# Mutating a minibinder against a YjbQ family protein

The target is a YjbQ family protein from Chloroflexota.

Target sequence: MQISSAPAVAVQLRRLMLETREPIQFLDITDEVLDLVRDVGLRQGVVTIFSRHTTAAVCIQEDEPLLLEDLREFLQRSAPAHAHYRHNDFRVRTVHMHDDESPNGHAHCLQLMLGTSENVPVEHGELLLGTWQRIFVVELDGPRPAREVIIQAVGSAD

Starting binder sequence: RRRLRVILRGGTRIIIIDEPDAPDSDDDYYDGGDLLFDFYIDTDDDDEDYQIAEASIRAARAAAQ

Folding the sequences together gives this model.
Amino acid sequence: MQISSAPAVAVQLRRLMLETREPIQFLDITDEVLDLVRDVGLRQGVVTIFSRHTTAAVCIQEDEPLLLEDLREFLQRSAPAHAHYRHNDFRVRTVHMHDDESPNGHAHCLQLMLGTSENVPVEHGELLLGTWQRIFVVELDGPRPAREVIIQAVGSAD
Amino acid sequence: RRRLRVILRGGTRIIIIDEPDAPDSDDDYYDGGDLLFDFYIDTDDDDEDYQIAEASIRAARAAAQ
């Protein structure tokens, strides 16, 4: 009788730095996540996609151009950039205040609604995305020169 | 040392930064993108080194416009 040890856990992390060019922008990073899973040889586990910004989000949606325009309009209606936000009152706010900060209270609200991260399972070496699912980083306060997004695979590899 | 790759895809620049001493992987073509740079940076090795590398690549691209 052979008793084997528990499978070793593989962990690999990559940092993505994304240039954004629009006030609200969907950036498809699915291929970078697929490359990570392939490069690790991950068989079973999870990939975490994590925005390091309170004004950029992560979501999973369909990459259809008309839908993305609908989603942009929905976000703009949900937290309009021109509405009143206390976070934008630079004469009153003292905490984490920067002299050159632009009004971005709407982007914080939108990021709260969309979320900071996604987790995608891996089974039999495949990301379990449905046929129409793509992984987006969502810029909510653009343009920005470099948005940092972490992708991390954790699981077993043969 | 960390591998740094810069990819241009759909007019968007993506910079991919590996962990220190990550294993070399089989290279795959990125769908719809061009690999612009692929090099290693020293990992003395905090967020400042990442920011310096990113700023240098951005400046070089801006000058080439």

All structures and binding effects described here come from computation, not from measurement.

## 1. I15A

On the binder's second strand, I15 shares a backbone hydrogen bond with target M17 and packs against it. What does I15A do?

The modelled interface improves, and this design becomes the parent sequence. A15 keeps both interactions with M17. Elsewhere, binder I14 gains contact with target L16, and binder R9 settles against target D31 and E32 while losing a hydrogen bond to the target backbone at D28. Strand pairing needs no large side chain, and a smaller one may let its neighbours fit more closely.

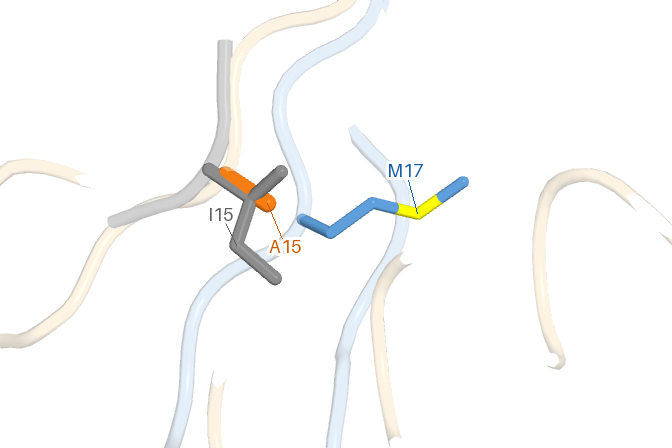
I15A beside target M17, with the old side chain in gray, the new one in orange and the target in blue. Each close-up shows one of several predicted models, with close polar atoms joined by dashes; the description keeps to bonds found in a majority of the models.

## 2. R13I and E54V

Binder R13 pairs backbones with target E19, packs and forms a salt bridge there, and lies near the like charge of target R21. On the binder's helix, E54 rests on target P145. How does a design with R13I and E54V fare?

Predicted affinity is much lower, so neither mutation is kept. No reliable bound structure emerges to show why. A lost salt bridge or valine's poor fit in helices could matter, but this design cannot separate them.

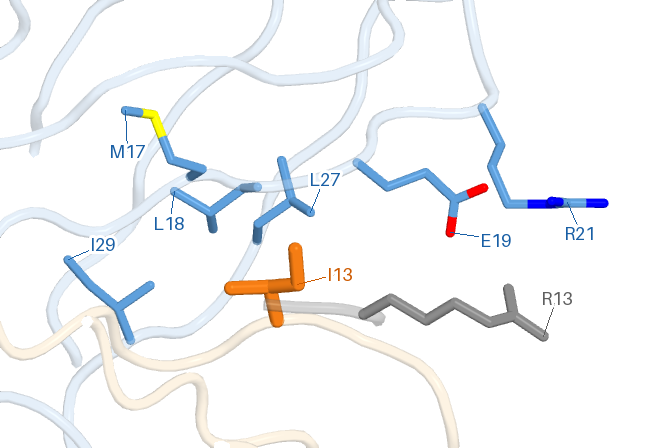
R13I overlaid on the parent's pose, near target M17, E19 and R21.

## 3. R9G and A53M

R9, on the binder's first strand, forms salt bridges with target D31, E32 and D35. Binder A53, in the helix, touches target M17. What follows from R9G with A53M?

The pair is expected to hurt greatly, and the parent sequence stays. The binder can no longer be placed with confidence. Glycine removes the charge facing an acidic patch and may loosen the strand, while methionine may crowd target M17. Either could be responsible.

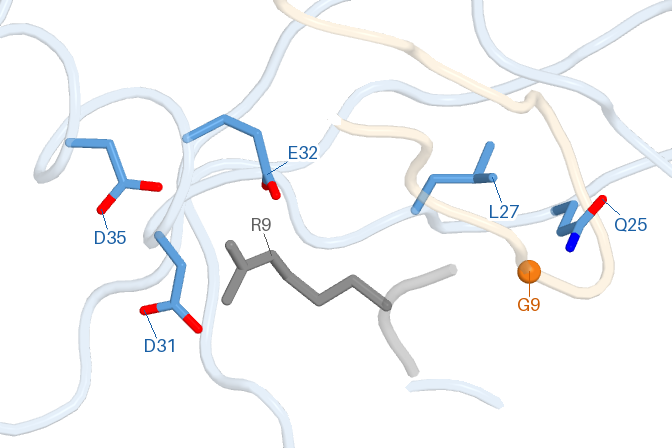
R9G superimposed on the parent's pose, with target D31, E32 and D35.

## 4. R13I and D49L

Binder R13 still bridges to target E19, close to target R21, and D49 in the binder's helix only grazes target R15. What happens when R13I is combined with D49L?

The modelled interaction gets much stronger, and both mutations join the parent sequence. I13 keeps the backbone bond and packing with target E19, while L49 still only grazes R15. Binder Y50 now meets target M17, and binder R61 meets target R21. Isoleucine suits a strand and removes a likely repulsion, though neither mutation is tested alone. Since design 2 also had R13I, either E54V caused that loss or D49L makes the difference here.

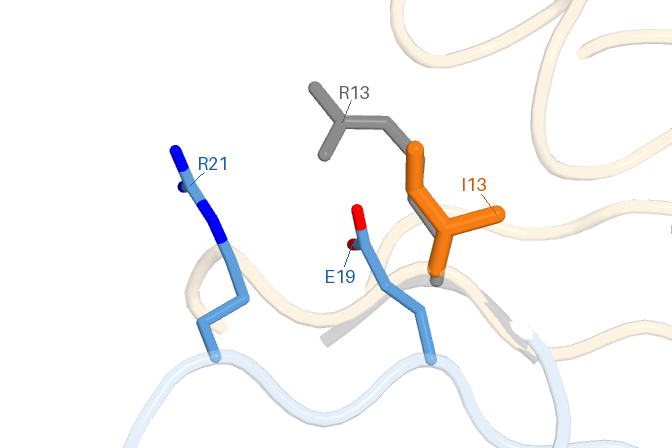
R13I with target E19 and R21.

## 5. R5E and Y30W

On the binder's first strand, R5 lies near the like charge of target R14. Binder loop residue Y30 brushes target D35. Do R5E and Y30W change the prediction?

Predicted affinity is about the same, and the parent sequence is retained. E5 has no consistent partner. W30 packs against target D31, L34 and D35 and hydrogen bonds to D35, and binder I17 and S25 reach target R15 and D39, respectively. The contacts do not explain why this added packing brings no gain.

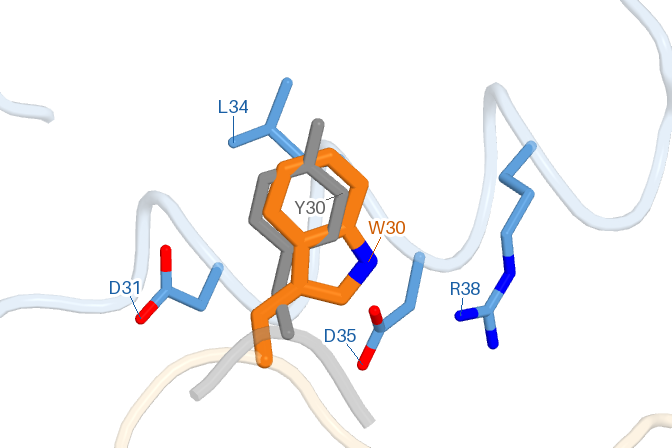
Y30W with target D31, L34, D35 and R38.

## 6. D18L

D18, at the end of the binder's second strand, forms a salt bridge with target R14. What is the effect of D18L?

The modelled interface deteriorates, so D18 stays. L18 lies against R14 but cannot pair with its charge. Binder I17 gains packing with target R15, and binder R5 no longer sits close to R14, yet these changes apparently fail to make up for the salt bridge.

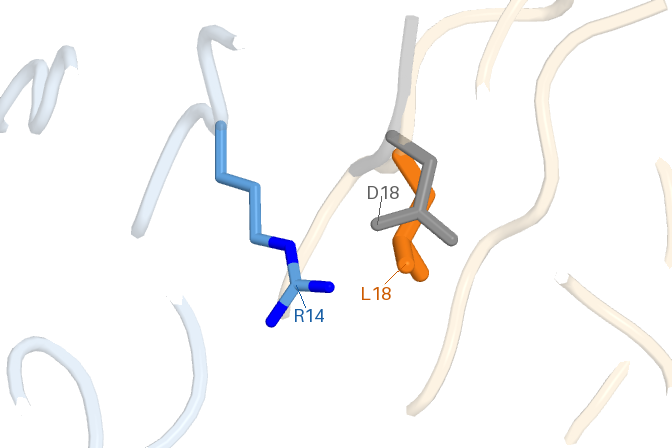
D18L next to target R14.

## 7. D18N and A53S

Binder D18 pairs with the charge of target R14, and binder A53 sits against target M17. How do the similarly sized replacements D18N and A53S perform?

Together they are predicted to be very harmful and are dropped. N18 touches and hydrogen bonds to R14, and S53 still meets M17, but binder R9 loses its hold on target D31. As in design 6, the missing negative charge is a plausible cost. A polar serine beside methionine may add to it.

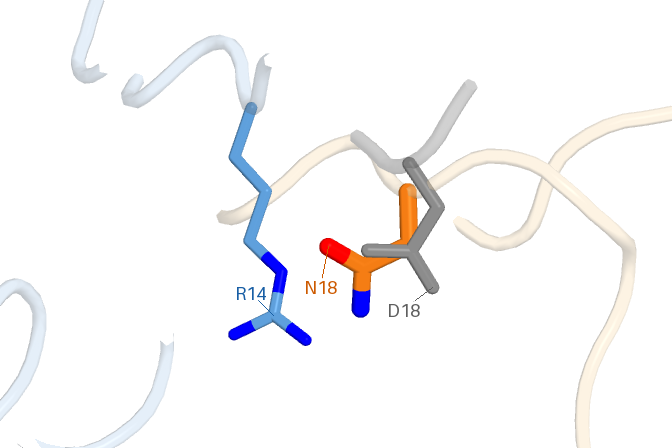
D18N next to target R14.

## 8. E19V and Y29H

In the loop after the second strand, binder E19 touches target Q12 and L13 and hydrogen bonds to the L13 backbone. Binder Y29, also in a loop, has no lasting target contact. What do E19V and Y29H do?

The modelled interaction gets much weaker, leaving the parent sequence unchanged. The bound arrangement is uncertain. Valine lacks glutamate's reach and polar tip, and histidine might disturb the binder's own loop, but neither explanation can be confirmed.

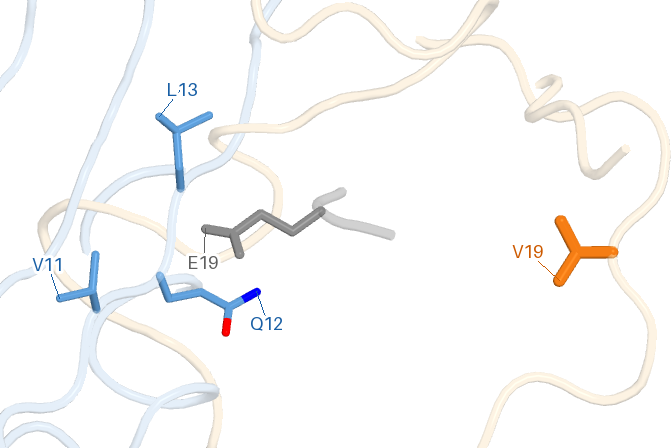
E19V laid over the parent's pose, beside target V11, Q12 and L13.

## 9. I17E

I17, on the binder's second strand, shares a backbone hydrogen bond with target R15. How does I17E fare beside this arginine?

Predicted affinity is far lower, with no dependable pose, and I17 is retained. A nearby opposite charge is evidently not enough. Glutamate favors strands less than isoleucine does, and it may also deprive the binder of hydrophobic support for the paired backbone.

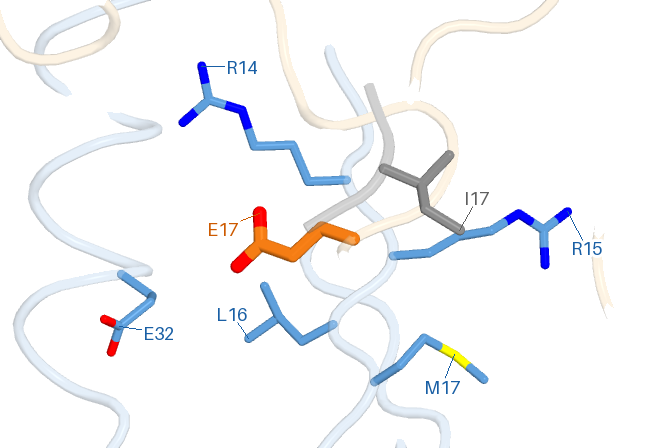
I17E placed on the parent's pose, among target R14, R15, L16 and M17.

## 10. I17D and E19K

Binder I17 bonds to the target backbone at R15, and binder E19 does so at L13. What is expected of I17D with E19K?

These mutations are expected to hurt badly, and neither is carried forward. No convincing complex is predicted. Aspartate is a poor strand former, which fits the reading of design 9, although the charge reversal at binder position 19 may contribute too.

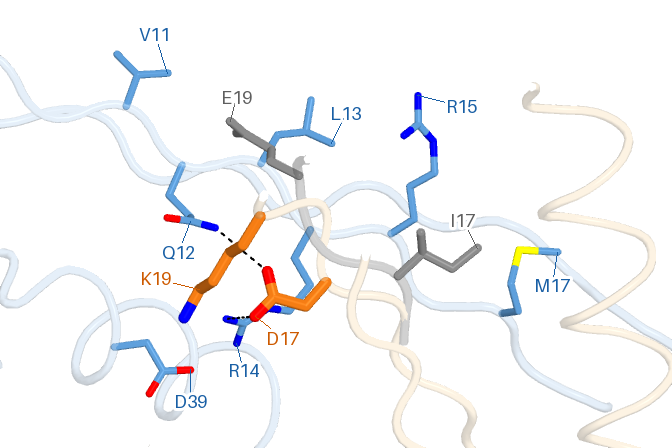
E19K and I17D with target residues including Q12, L13, R14 and R15.

## 11. I17K and I57K

Binder I17 pairs with target R15, while I57 on the binder's helix rests against target M17 and E19. What if I17K and I57K make both positive?

The modelled interface deteriorates sharply, and both isoleucines stay. The binder's position is again unresolved. Every design with a charge at binder position 17 has fared badly, whatever the sign, suggesting a need for a nonpolar side chain. The share due to I57K is unknown.

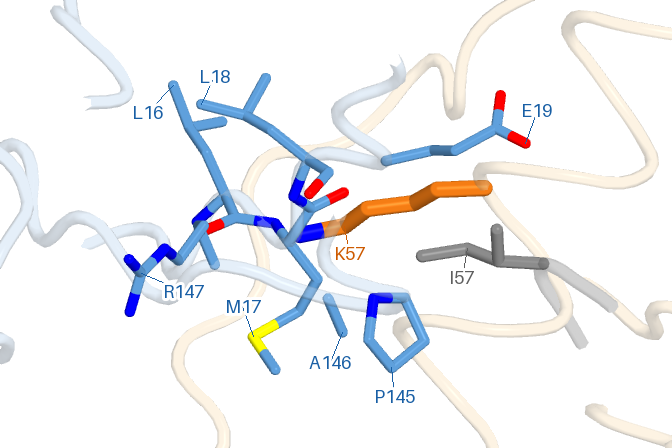
I57K mapped onto the parent's pose, near target M17, E19, P145 and A146.

## 12. L4V and D31G

Neither L4 on the binder's first strand nor D31 in a binder loop touches the target consistently. Do L4V and D31G matter?

The pair is predicted to be helpful and enters the parent sequence. V4 stays out of contact, and binder G31 just brushes target D31. Binder R5 gains a salt bridge to target D35, and binder R9 regains its bond to the target backbone at D28. Packing is lost between R9 and target E32 and between binder A15 and target M17. Removing an acid near the target's acidic helix may ease the approach, or valine may steady the strand.

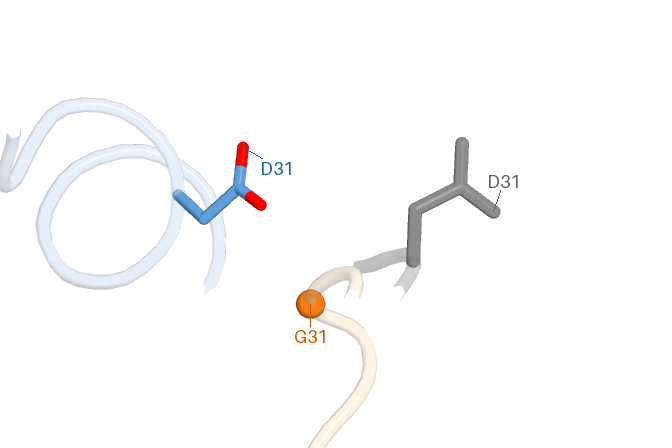
Binder mutation D31G beside the target's own D31.

## 13. D46E

D46 on the binder's helix forms a salt bridge with target R15. What comes of lengthening it with D46E?

The mutation is predicted to be harmless but offers no clear gain, so it is not adopted. E46 bridges to both R15 and R52 of the target. The extra pairing may be offset by the cost of ordering a more flexible side chain.

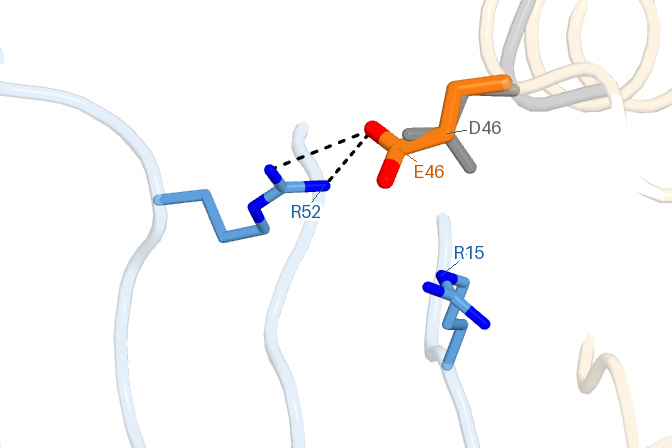
D46E with target R15 and R52.

## 14. I13P and E19P

Binder I13 packs against target E19 and pairs with its backbone, while the binder's own E19 touches target L13. How does the design respond to I13P and E19P?

Its modelled interaction becomes far weaker, and the prolines are discarded. P13 loses the backbone bond and only skims target M17, L18 and E19. Neighbouring binder I14 comes away from target L16 and E32, although some packing appears elsewhere and P19 still meets L13. Proline has no amide hydrogen to donate, so broken strand pairing at position 13 is the likelier cause, though it is not isolated.

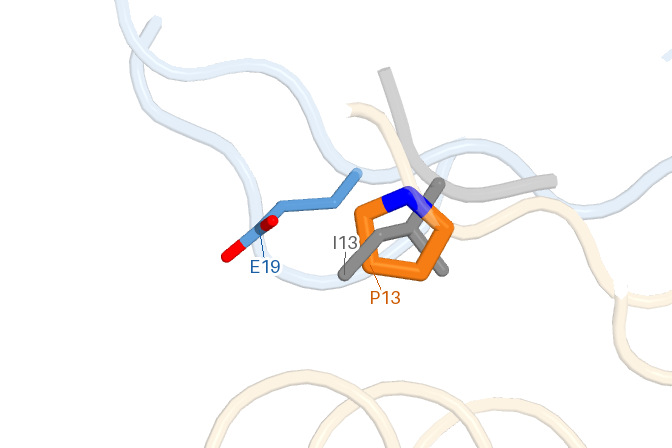
I13P beside target E19.

## 15. R5G and I14M

Binder R5 bridges to target D35 while lying near target R14. Binder I14 nestles against target L16, L18 and E32. What results from R5G and I14M?

Predicted affinity is lower, and the parent sequence stands. M14 keeps the same partners, whereas G5 has none. Binder G31 gains a backbone hydrogen bond to target D35, and binder L49 packs against target R15. The loss could reflect the missing salt bridge, a strand loosened by glycine, or methionine's greater flexibility.

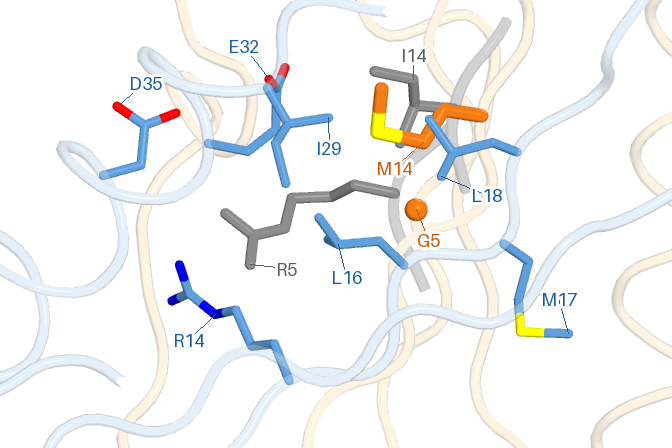
I14M and R5G with target residues including R14, L16, L18, E32 and D35.

## 16. E54R

Binder E54 leans on P145 in a target loop. Does reversing its charge with E54R make a difference?

The modelled interface is about as good as before, and E54 is kept. R54 also rests on P145, while binder Y50 loses contact with target M17. Charge seems unimportant here, perhaps because both side chains are long and comfortable in a helix, unlike the valine of design 2.

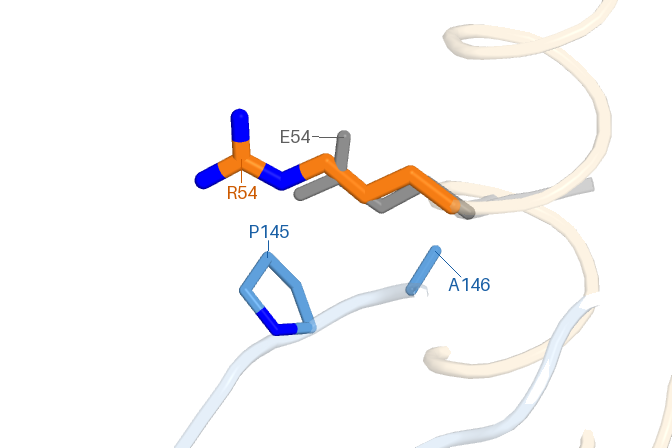
E54R with target P145 and A146.

## 17. I13E and I16L

Binder I13 lies against target E19. Farther along the strand, binder I16 contacts target R14, L16 and E32. What do I13E and I16L bring?

The combination is predicted to be severely harmful and is set aside. It yields no trustworthy pose. Glutamate could be repelled by target E19, and both mutations remove β-branched side chains, which help to keep a strand extended.

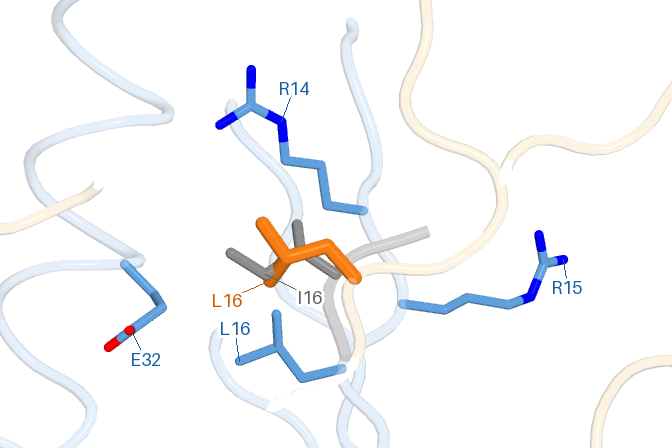
I16L among target R14, R15, L16 and E32.

## 18. I13F and D46W

Binder I13 has both backbone and packing contact with target E19, and binder D46 bridges to target R15. How do the aromatic mutations I13F and D46W fare?

They are expected to hurt, so the parent sequence remains. F13 keeps the backbone bond but loses the packing. W46 lies against target R15 and R52 with no salt bridge, and binder R5 loses its bridge to target D35. Added bulk seems a poor exchange for these interactions, though either mutation could dominate.

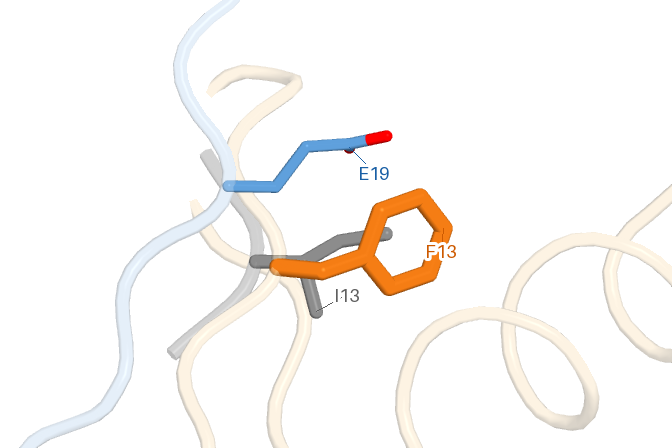
I13F beside target E19.

## 19. I16Y and E54W

Binder I16 sits against target R14, L16 and E32, and binder E54 against target P145. What is the outcome of I16Y with E54W?

The modelled interaction gets weaker, and neither mutation is kept. Both rings retain the old partners, Y16 adds a hydrogen bond to target D35, and some new packing forms at target M17 and L34. However, binder R5 loses its salt bridge to D35, and binder I13 and I14 lose packing with target E19 and L16, respectively. The larger residues may push the strand out of its best fit.

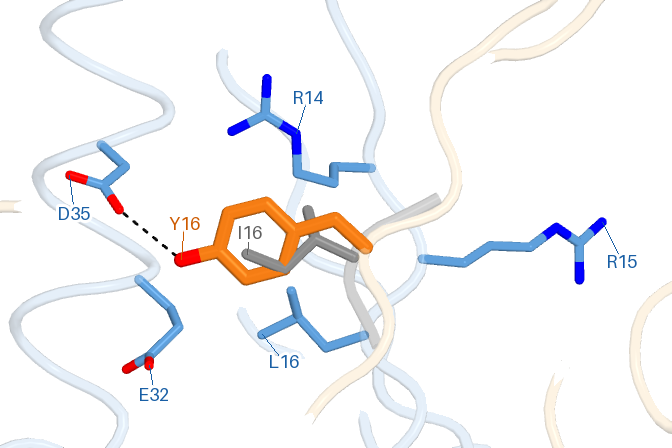
I16Y among target R14, L16, E32 and D35.

## What the predictions favor

Design 12 is the best overall, with much higher predicted affinity than the start and a confidently modelled interface. It carries L4V, R13I, I15A, D31G and D49L.

Its sequence: RRRVRVILRGGTIIAIIDEPDAPDSDDDYYGGGDLLFDFYIDTDDDDELYQIAEASIRAARAAAQ

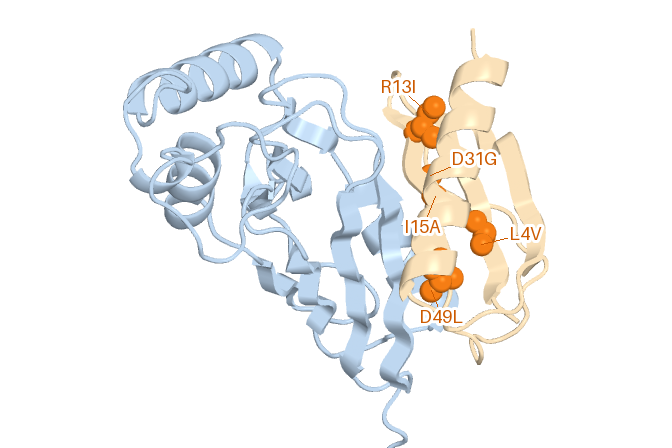
The whole final complex, with the target in pale blue, the binder in pale orange and side chains that differ from the start as orange spheres.

Above all, the predictions favor a binder strand that pairs with the target's backbone, with binder positions 13, 15 and 17 bonding to target E19, M17 and R15. Isoleucine suits positions 13 and 17, while alanine does better than isoleucine at 15. Between them, binder I14 and I16 supply nonpolar packing around target L16. From the helix, binder Y50, A53 and I57 cover target M17.

Around this core, the predictions favor complementary charges: an acid at binder position 18 for target R14, either acid at 46 for target R15, and arginines at 5 and 9 facing target D35 and E32. Binder position 54 accepts glutamate or arginine.

The clearest things to avoid are glutamate in place of binder I17 and loss of the charge on binder D18. Paired mutations also argue, less directly, against other charges at binder position 17, proline or glutamate at 13, glycine at 5 or 9, aromatic rings at 13 or 16, and replacement of binder E19. Extra contacts alone do not ensure higher predicted affinity, especially when they cost strand pairing or a salt bridge.